Changing a minibinder against a PepSY-like protein

The target is the putative beta-lactamase-inhibitor-like PepSY-like domain-containing protein from Pontibacter.

Target sequence: MKPTAIALLFLGSFLFACDNDDDVKPDDVPVAVKDTLVNTFPNAQNIEWDKKGEDYEADFDQDTVEYDALLNASGALLMHKYDIAEAALPEEVKASITQNYAGYRVDDAEVVDRAGALYYQVDLEKDNSEEKLVLSADGQAQTEIPYWE

Starting binder: SPSPAEIVARRIIFERRILKRFRKNLREADGDDERRLALQRMIADVKEFLRILKAILAALEAQ

Backbone model:
Amino acid sequence: MKPTAIALLFLGSFLFACDNDDDVKPDDVPVAVKDTLVNTFPNAQNIEWDKKGEDYEADFDQDTVEYDALLNASGALLMHKYDIAEAALPEEVKASITQNYAGYRVDDAEVVDRAGALYYQVDLEKDNSEEKLVLSADGQAQTEIPYWE
Amino acid sequence: SPSPAEIVARRIIFERRILKRFRKNLREADGDDERRLALQRMIADVKEFLRILKAILAALEAQ
């Protein structure tokens, strides 16, 4: 197989593995939803939309920080989240992780704002294990709140 | 013009979106063992690349 043909095969396989039929075109998003997003996050860039049941999820970046927002079809902002560095986690959250998940590293940390209530989402990894947690600022695990992917 | 830290931060955003898409595709690939294995390997590779990018960003921001 020629080197060029090998490169085309890898590209084709990559594109196939990345196929996502659930993407929502911006023109198919209700105006009220788009208006709320822009009014709430005026510096939002690179906006990608997805349908989540009857709701709309936006993935975007603002000032080099990745955000997600969930809005209902009437344009109400239900919740949003953004990435933070591990160092920016509350000390009680870091302590809870160290105490309860010895040897795990923090692969990802996010702040989730659920109608004004703040939660912290962490993706923890050790060897063969991955743990996804939702914690309040006092480090208490919130088992009744689903992890927002 | 963007700083080196800004360039790395934007690449992290891009790779996180790819990871999110791969994880969604994995959840939807029920009953296709070959596709699931390929997605699992791609997810592992992106996670390792993200770990490296985050270390680079931390080093750039410490300057």

All structures here are computed, so every effect on binding is a prediction rather than a measurement.

Design 1. Computed against the starting binder, I13V with K24E is strongly negative for binding. Binder I13 originally rests against target D61, T64 and E66, while binder K24 forms a salt bridge with target D22. The variant has no reliable placement on the target. A smaller packing group or a negative charge near an aspartate could each be responsible. The starting binder remains the running best.

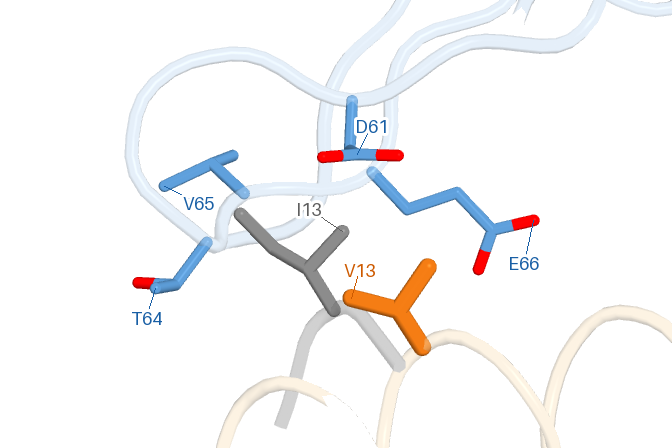
I13V beside target D61, T64 and E66, with the old side chain gray, the new one orange and target residues blue. Only one of the repeated predictions is pictured each time, with dashes for its possible hydrogen bonds; some don't hold up in repeat predictions, and the text doesn't count them.

Design 2. The R11E and K54R changes seem to help predicted binding. Binder position 11, previously without a steady partner, now touches target P3. At binder position 54, arginine gives up lysine's hydrogen bond to the target D107 backbone but pairs with target D83 as well as D108. Its broad charged tip may suit these aspartates, though the binder also shifts and neither change is tested alone. Both are carried forward.

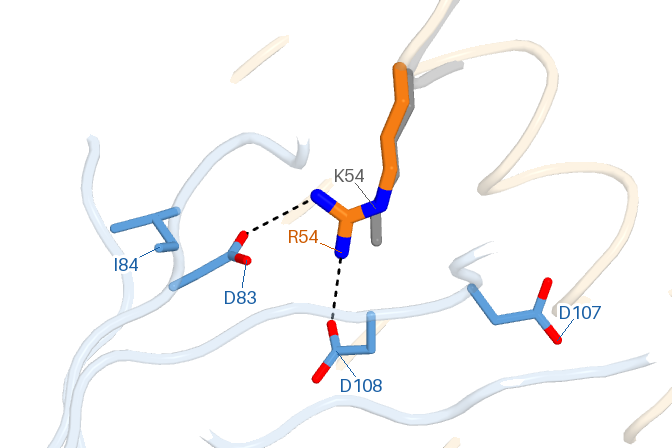
K54R with target D83, D107 and D108.

Design 3. In the R17A and R54K variant, the binder's predicted hold is far weaker, and no dependable bound arrangement emerges. Binder R17 normally forms salt bridges with target E48, D59 and D61 and hydrogen bonds to the backbone of target N46 and D59. Alanine can do none of this, making it the likelier cause, although the return to lysine at position 54 may contribute. Neither change is kept.

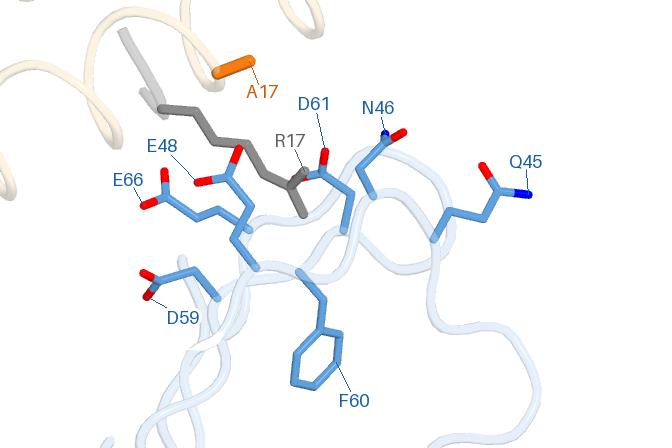
R17A with target N46, E48, D59 and D61.

Design 4. Computed against the running best, I18T with I56E is positive for binding. Binder position 18 goes from grazing target L9 to grazing target S13, and position 56 has no lasting contact before or after. The binder shifts, bringing its F49 against target L9. The changed residues' own contacts do not explain the gain, which may be indirect. This design becomes the running best.

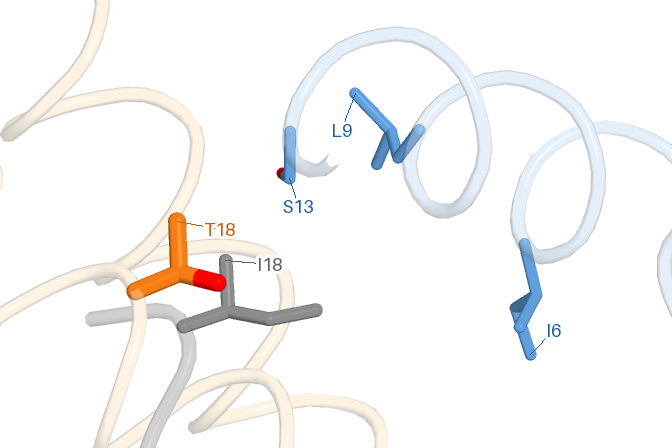
I18T with target I6, L9 and S13.

Design 5. The F14H change seems to do little to predicted binding. Binder F14 lies against target F10, whereas the more polar histidine finds no regular partner and the binder moves. That aromatic contact appears dispensable, but the running best keeps F14.

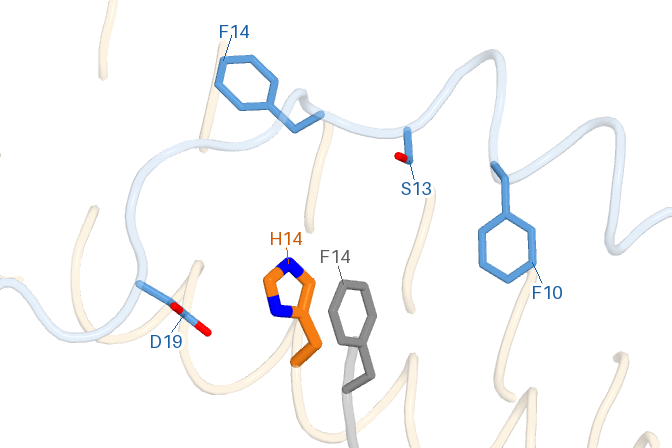
Binder F14H with target F10, S13 and D19.

Design 6. In the K20N variant, the modelled hold is far weaker. Binder K20 forms salt bridges with target D59, E66 and D68, while the shorter, neutral asparagine only brushes E66. Nearby, binder R17 loses its bridge to target E48 and trades a backbone hydrogen bond from target D59 to F60. Asparagine probably reaches too little of the target to replace what lysine supplies, so K20 stays.

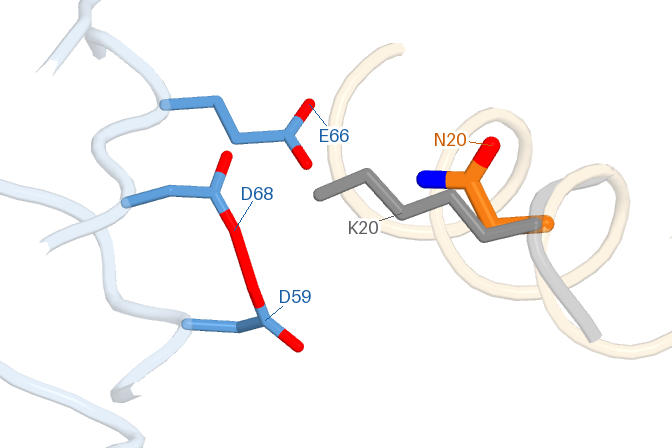
K20N with target D59, E66 and D68.

Design 7. For R17T, the computed result is strongly negative, with no trustworthy placement of the binder. This time the loss traces to position 17 alone. Threonine is polar, but it likely lacks the length and charge to engage target E48, D59, D61 and E66 as arginine does. The change is dropped.

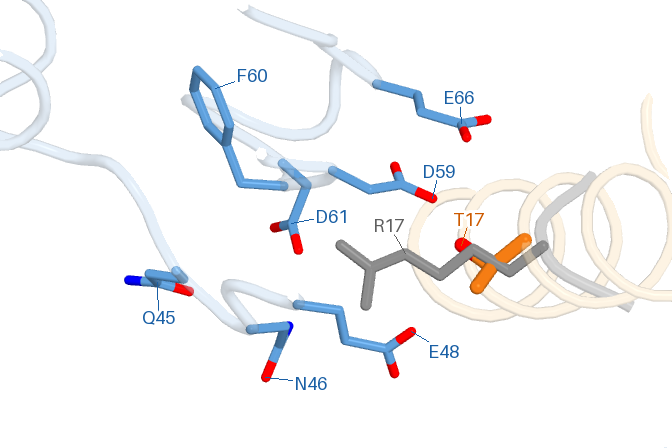
R17T with target E48, D59, D61 and E66.

Design 8. The F49I change seems to make little difference to predicted binding. Binder F49 sits against I6 and L9 on a target helix, while isoleucine only skims target F10. As at binder position 14, an aromatic ring against this helix looks optional. The running best stands.

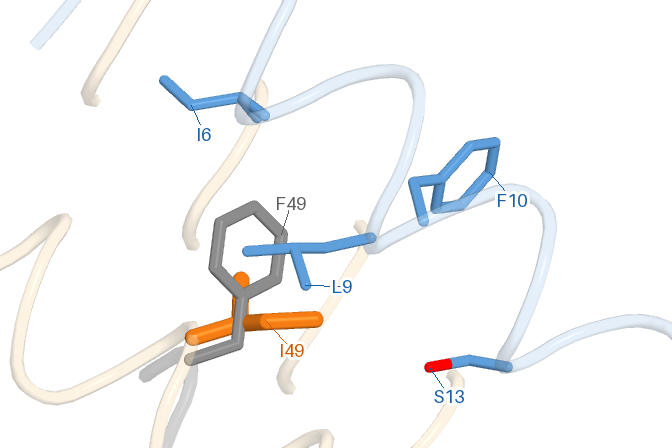
F49I with target I6, L9 and F10.

Design 9. In the R51Y variant, the predicted hold is stronger. Binder R51 presses against target R105, putting positive charges close together. Tyrosine keeps the contact without the charge, which plausibly relieves repulsion. Binder E48 also gains a salt bridge to target R105, although it now lies near the like-charged target E125. Y51 joins the running best.

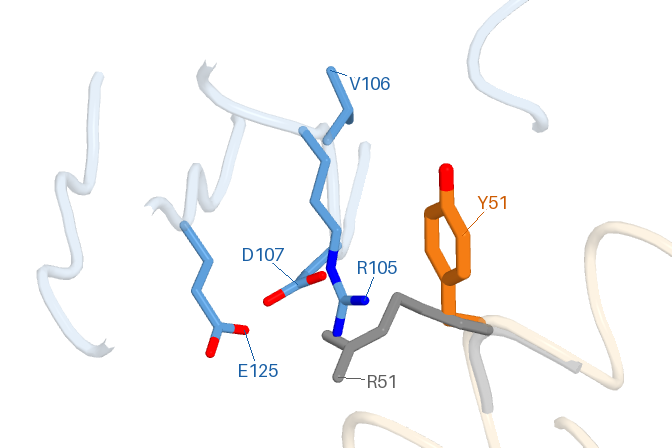
R51Y with target R105, D107 and E125.

Design 10. Computed against the running best, K20R with E48M is strongly negative for binding. Binder K20 pairs with target D59 and D68, and binder E48 with target R105, but the variant cannot be placed with confidence. Methionine cannot form a salt bridge, and arginine may fit poorly despite keeping lysine's charge. Their effects cannot be separated, and both are discarded.

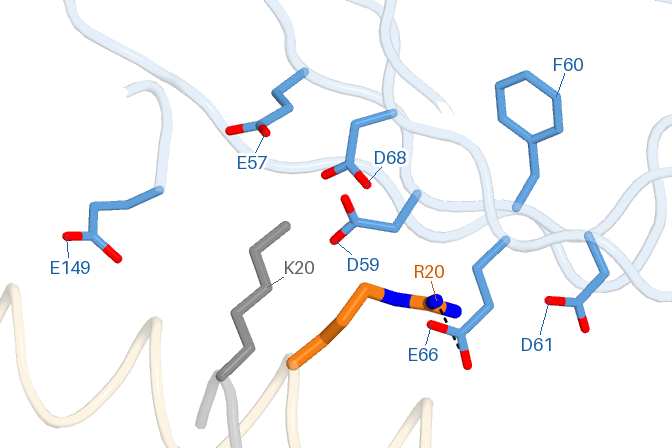
K20R with target D59, E66 and D68.

Design 11. The T18L and V46E changes seem to leave predicted binding about level. Binder L18 reaches target F16 as binder M42 loses contact with it, and binder position 46 gives up a faint touch on target L9. One hydrophobic contact may simply replace another. Neither change is carried forward.

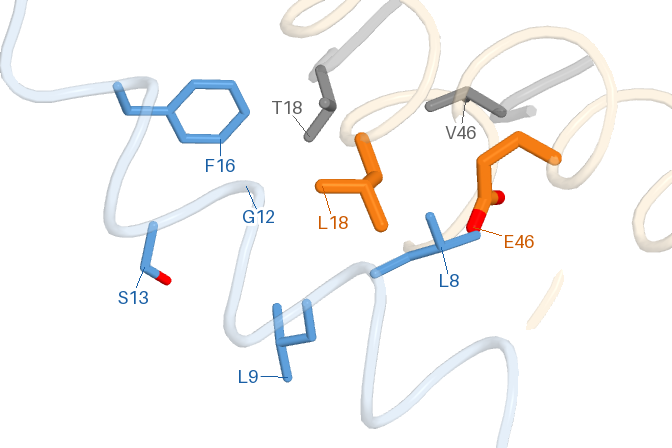
T18L and V46E with target L9, S13 and F16.

Design 12. In the R21K variant, the modelled hold is essentially unchanged. Binder R21 scarcely reaches target D19, whereas lysine forms a salt bridge with target E48. That glutamate already pairs with binder R17, which may be why another bridge adds little. R21 stays.

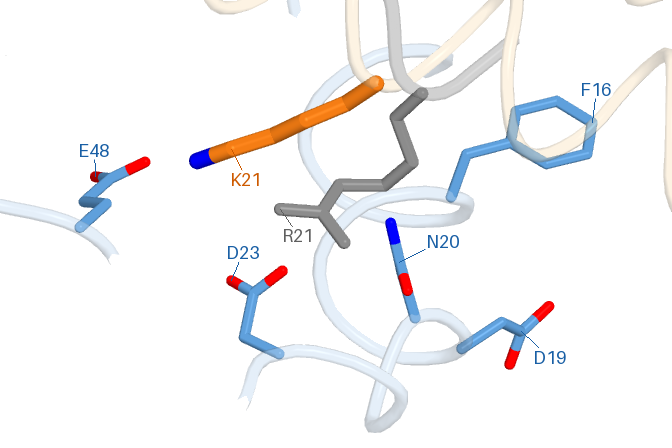
R21K with target D19 and E48.

Design 13. For E11D with I13E, the computed outcome is strongly negative, leaving no convincing bound structure. Binder E11 makes only glancing contact with target F10, but binder I13 nestles against target D61, T64 and E66. A glutamate there would probably be repelled by the acidic residues, although E11D could share the blame. Both changes are dropped.

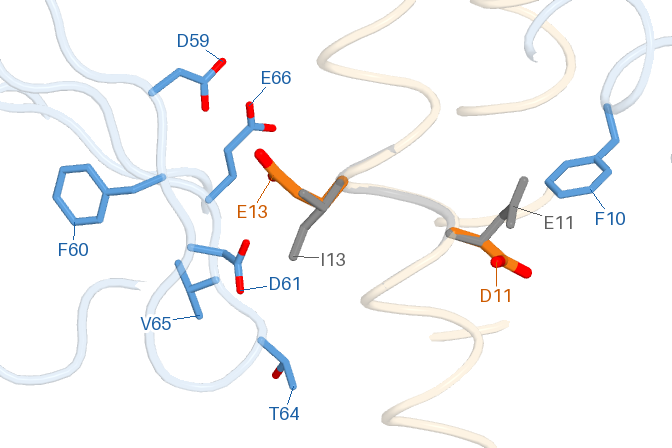
I13E and E11D laid onto the earlier design's pose, with target F10, D61, T64 and E66.

Design 14. The I12R and R17W changes seem to hurt predicted binding badly. Binder R12 gains a salt bridge to target D83, while binder R54 loses its own to that residue. Tryptophan at binder position 17 leans on target E48, but arginine's salt bridges and backbone hydrogen bonds are gone. Bulk seems a poor substitute for that network, though this design does not isolate it. The running best is unchanged.

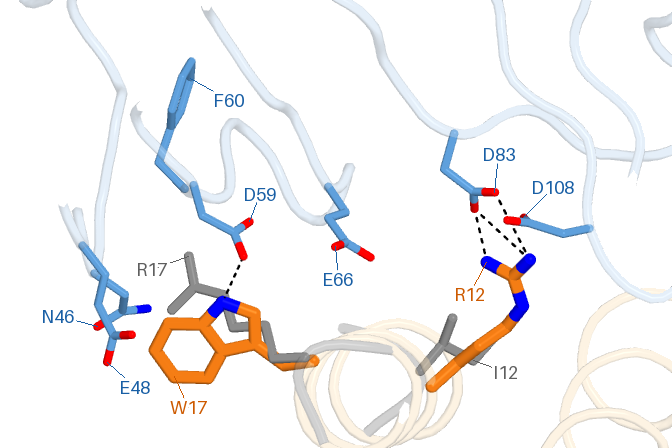
R17W and I12R with target E48, D59, E66 and D83.

Design 15. In the K20Y and F49L variant, the predicted hold is about the same. Binder Y20 gives up lysine's bridges to target D59 and D68, but hydrogen bonds to target K52 and rests on target E149. Binder position 49 moves from target I6 and L9 to L8. Position 20 can apparently do without a charge here, perhaps because tyrosine, unlike asparagine, reaches other partners. Neither change is kept.

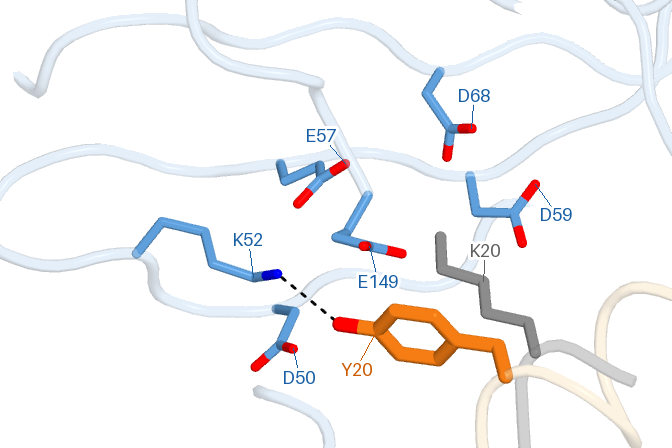
K20Y with target K52, D59, D68 and E149.

Design 16. Computed against the running best, R23G with R54K is negative for binding. Glycine removes binder R23's salt bridges to target D123 and E130, along with its closeness to the positive target K132, and may loosen the helix. Binder K54 keeps the bridge to target D108 and regains the D107 backbone bond, but loses target D83. Either change could account for the decline, and both arginines stay.

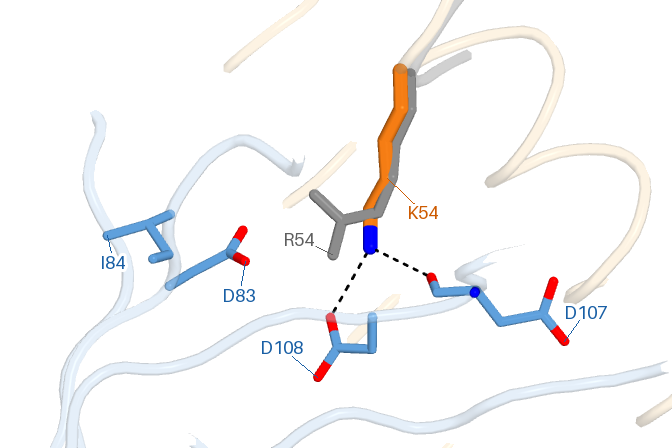
R54K with target D83, D107 and D108.

Design 17. The R17H change seems to hurt predicted binding. Histidine still touches target D59 and hydrogen bonds to it and to target E66, but arginine's salt bridges disappear. The remaining polar contacts may explain why the setback is milder than with threonine. R17 stays.

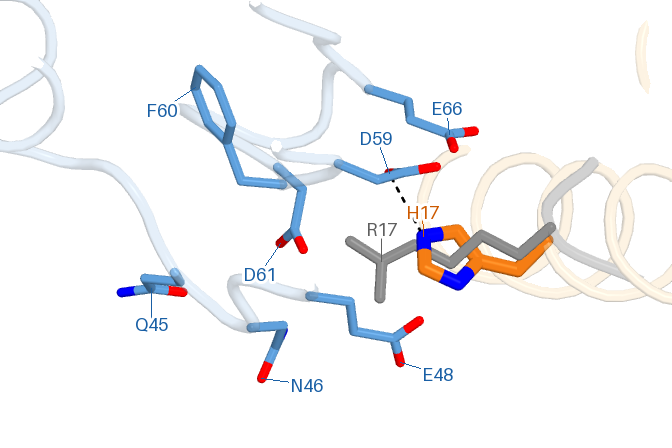
R17H with target E48, D59, D61 and E66.

The best overall is design 9, which carries R11E, I18T, R51Y, R54K and I56E. It is predicted to bind far better than the starting binder, and its interface is modelled with confidence.

Final binder: SPSPAEIVAREIIFERRTLKRFRKNLREADGDDERRLALQRMIADVKEFLYILRAELAALEAQ

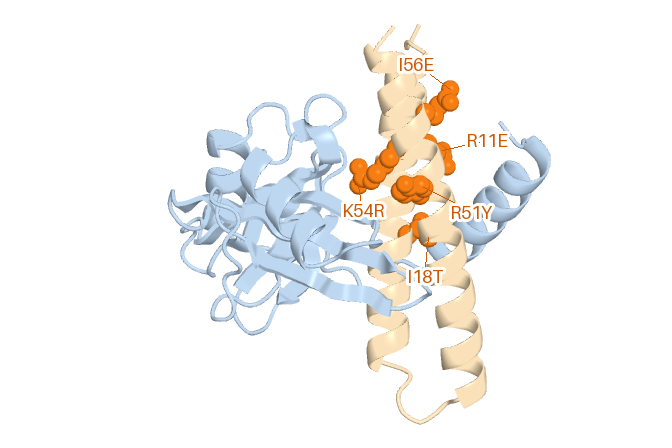
The final complex, with the target pale blue, the binder pale orange and side chains that differ from the start as orange spheres.

The predictions favor a binder that presents long, positive side chains to the target's acidic strands. The clearest requirement is arginine at binder position 17, engaging target E48, D59, D61 and E66 and the nearby backbone, since every design that replaces it fares worse. Lysine suits position 20, although tyrosine is tolerated alongside F49L. Binder R23 and R54 bridge to further acidic residues and I13 supplies nonpolar packing, though the evidence for these comes from paired changes. Binder R16 and K47 also form salt bridges but are never varied.

Beside the positive target R105, the predictions prefer neutral tyrosine to arginine at binder position 51, with binder E48 supplying the opposite charge. Binder positions 14, 18, 46 and 49, near the target's hydrophobic helix, appear more forgiving. The choices to avoid are replacing R17, shortening K20 to asparagine, crowding target R105 with positive charge and, probably, putting an acidic side chain at binder position 13.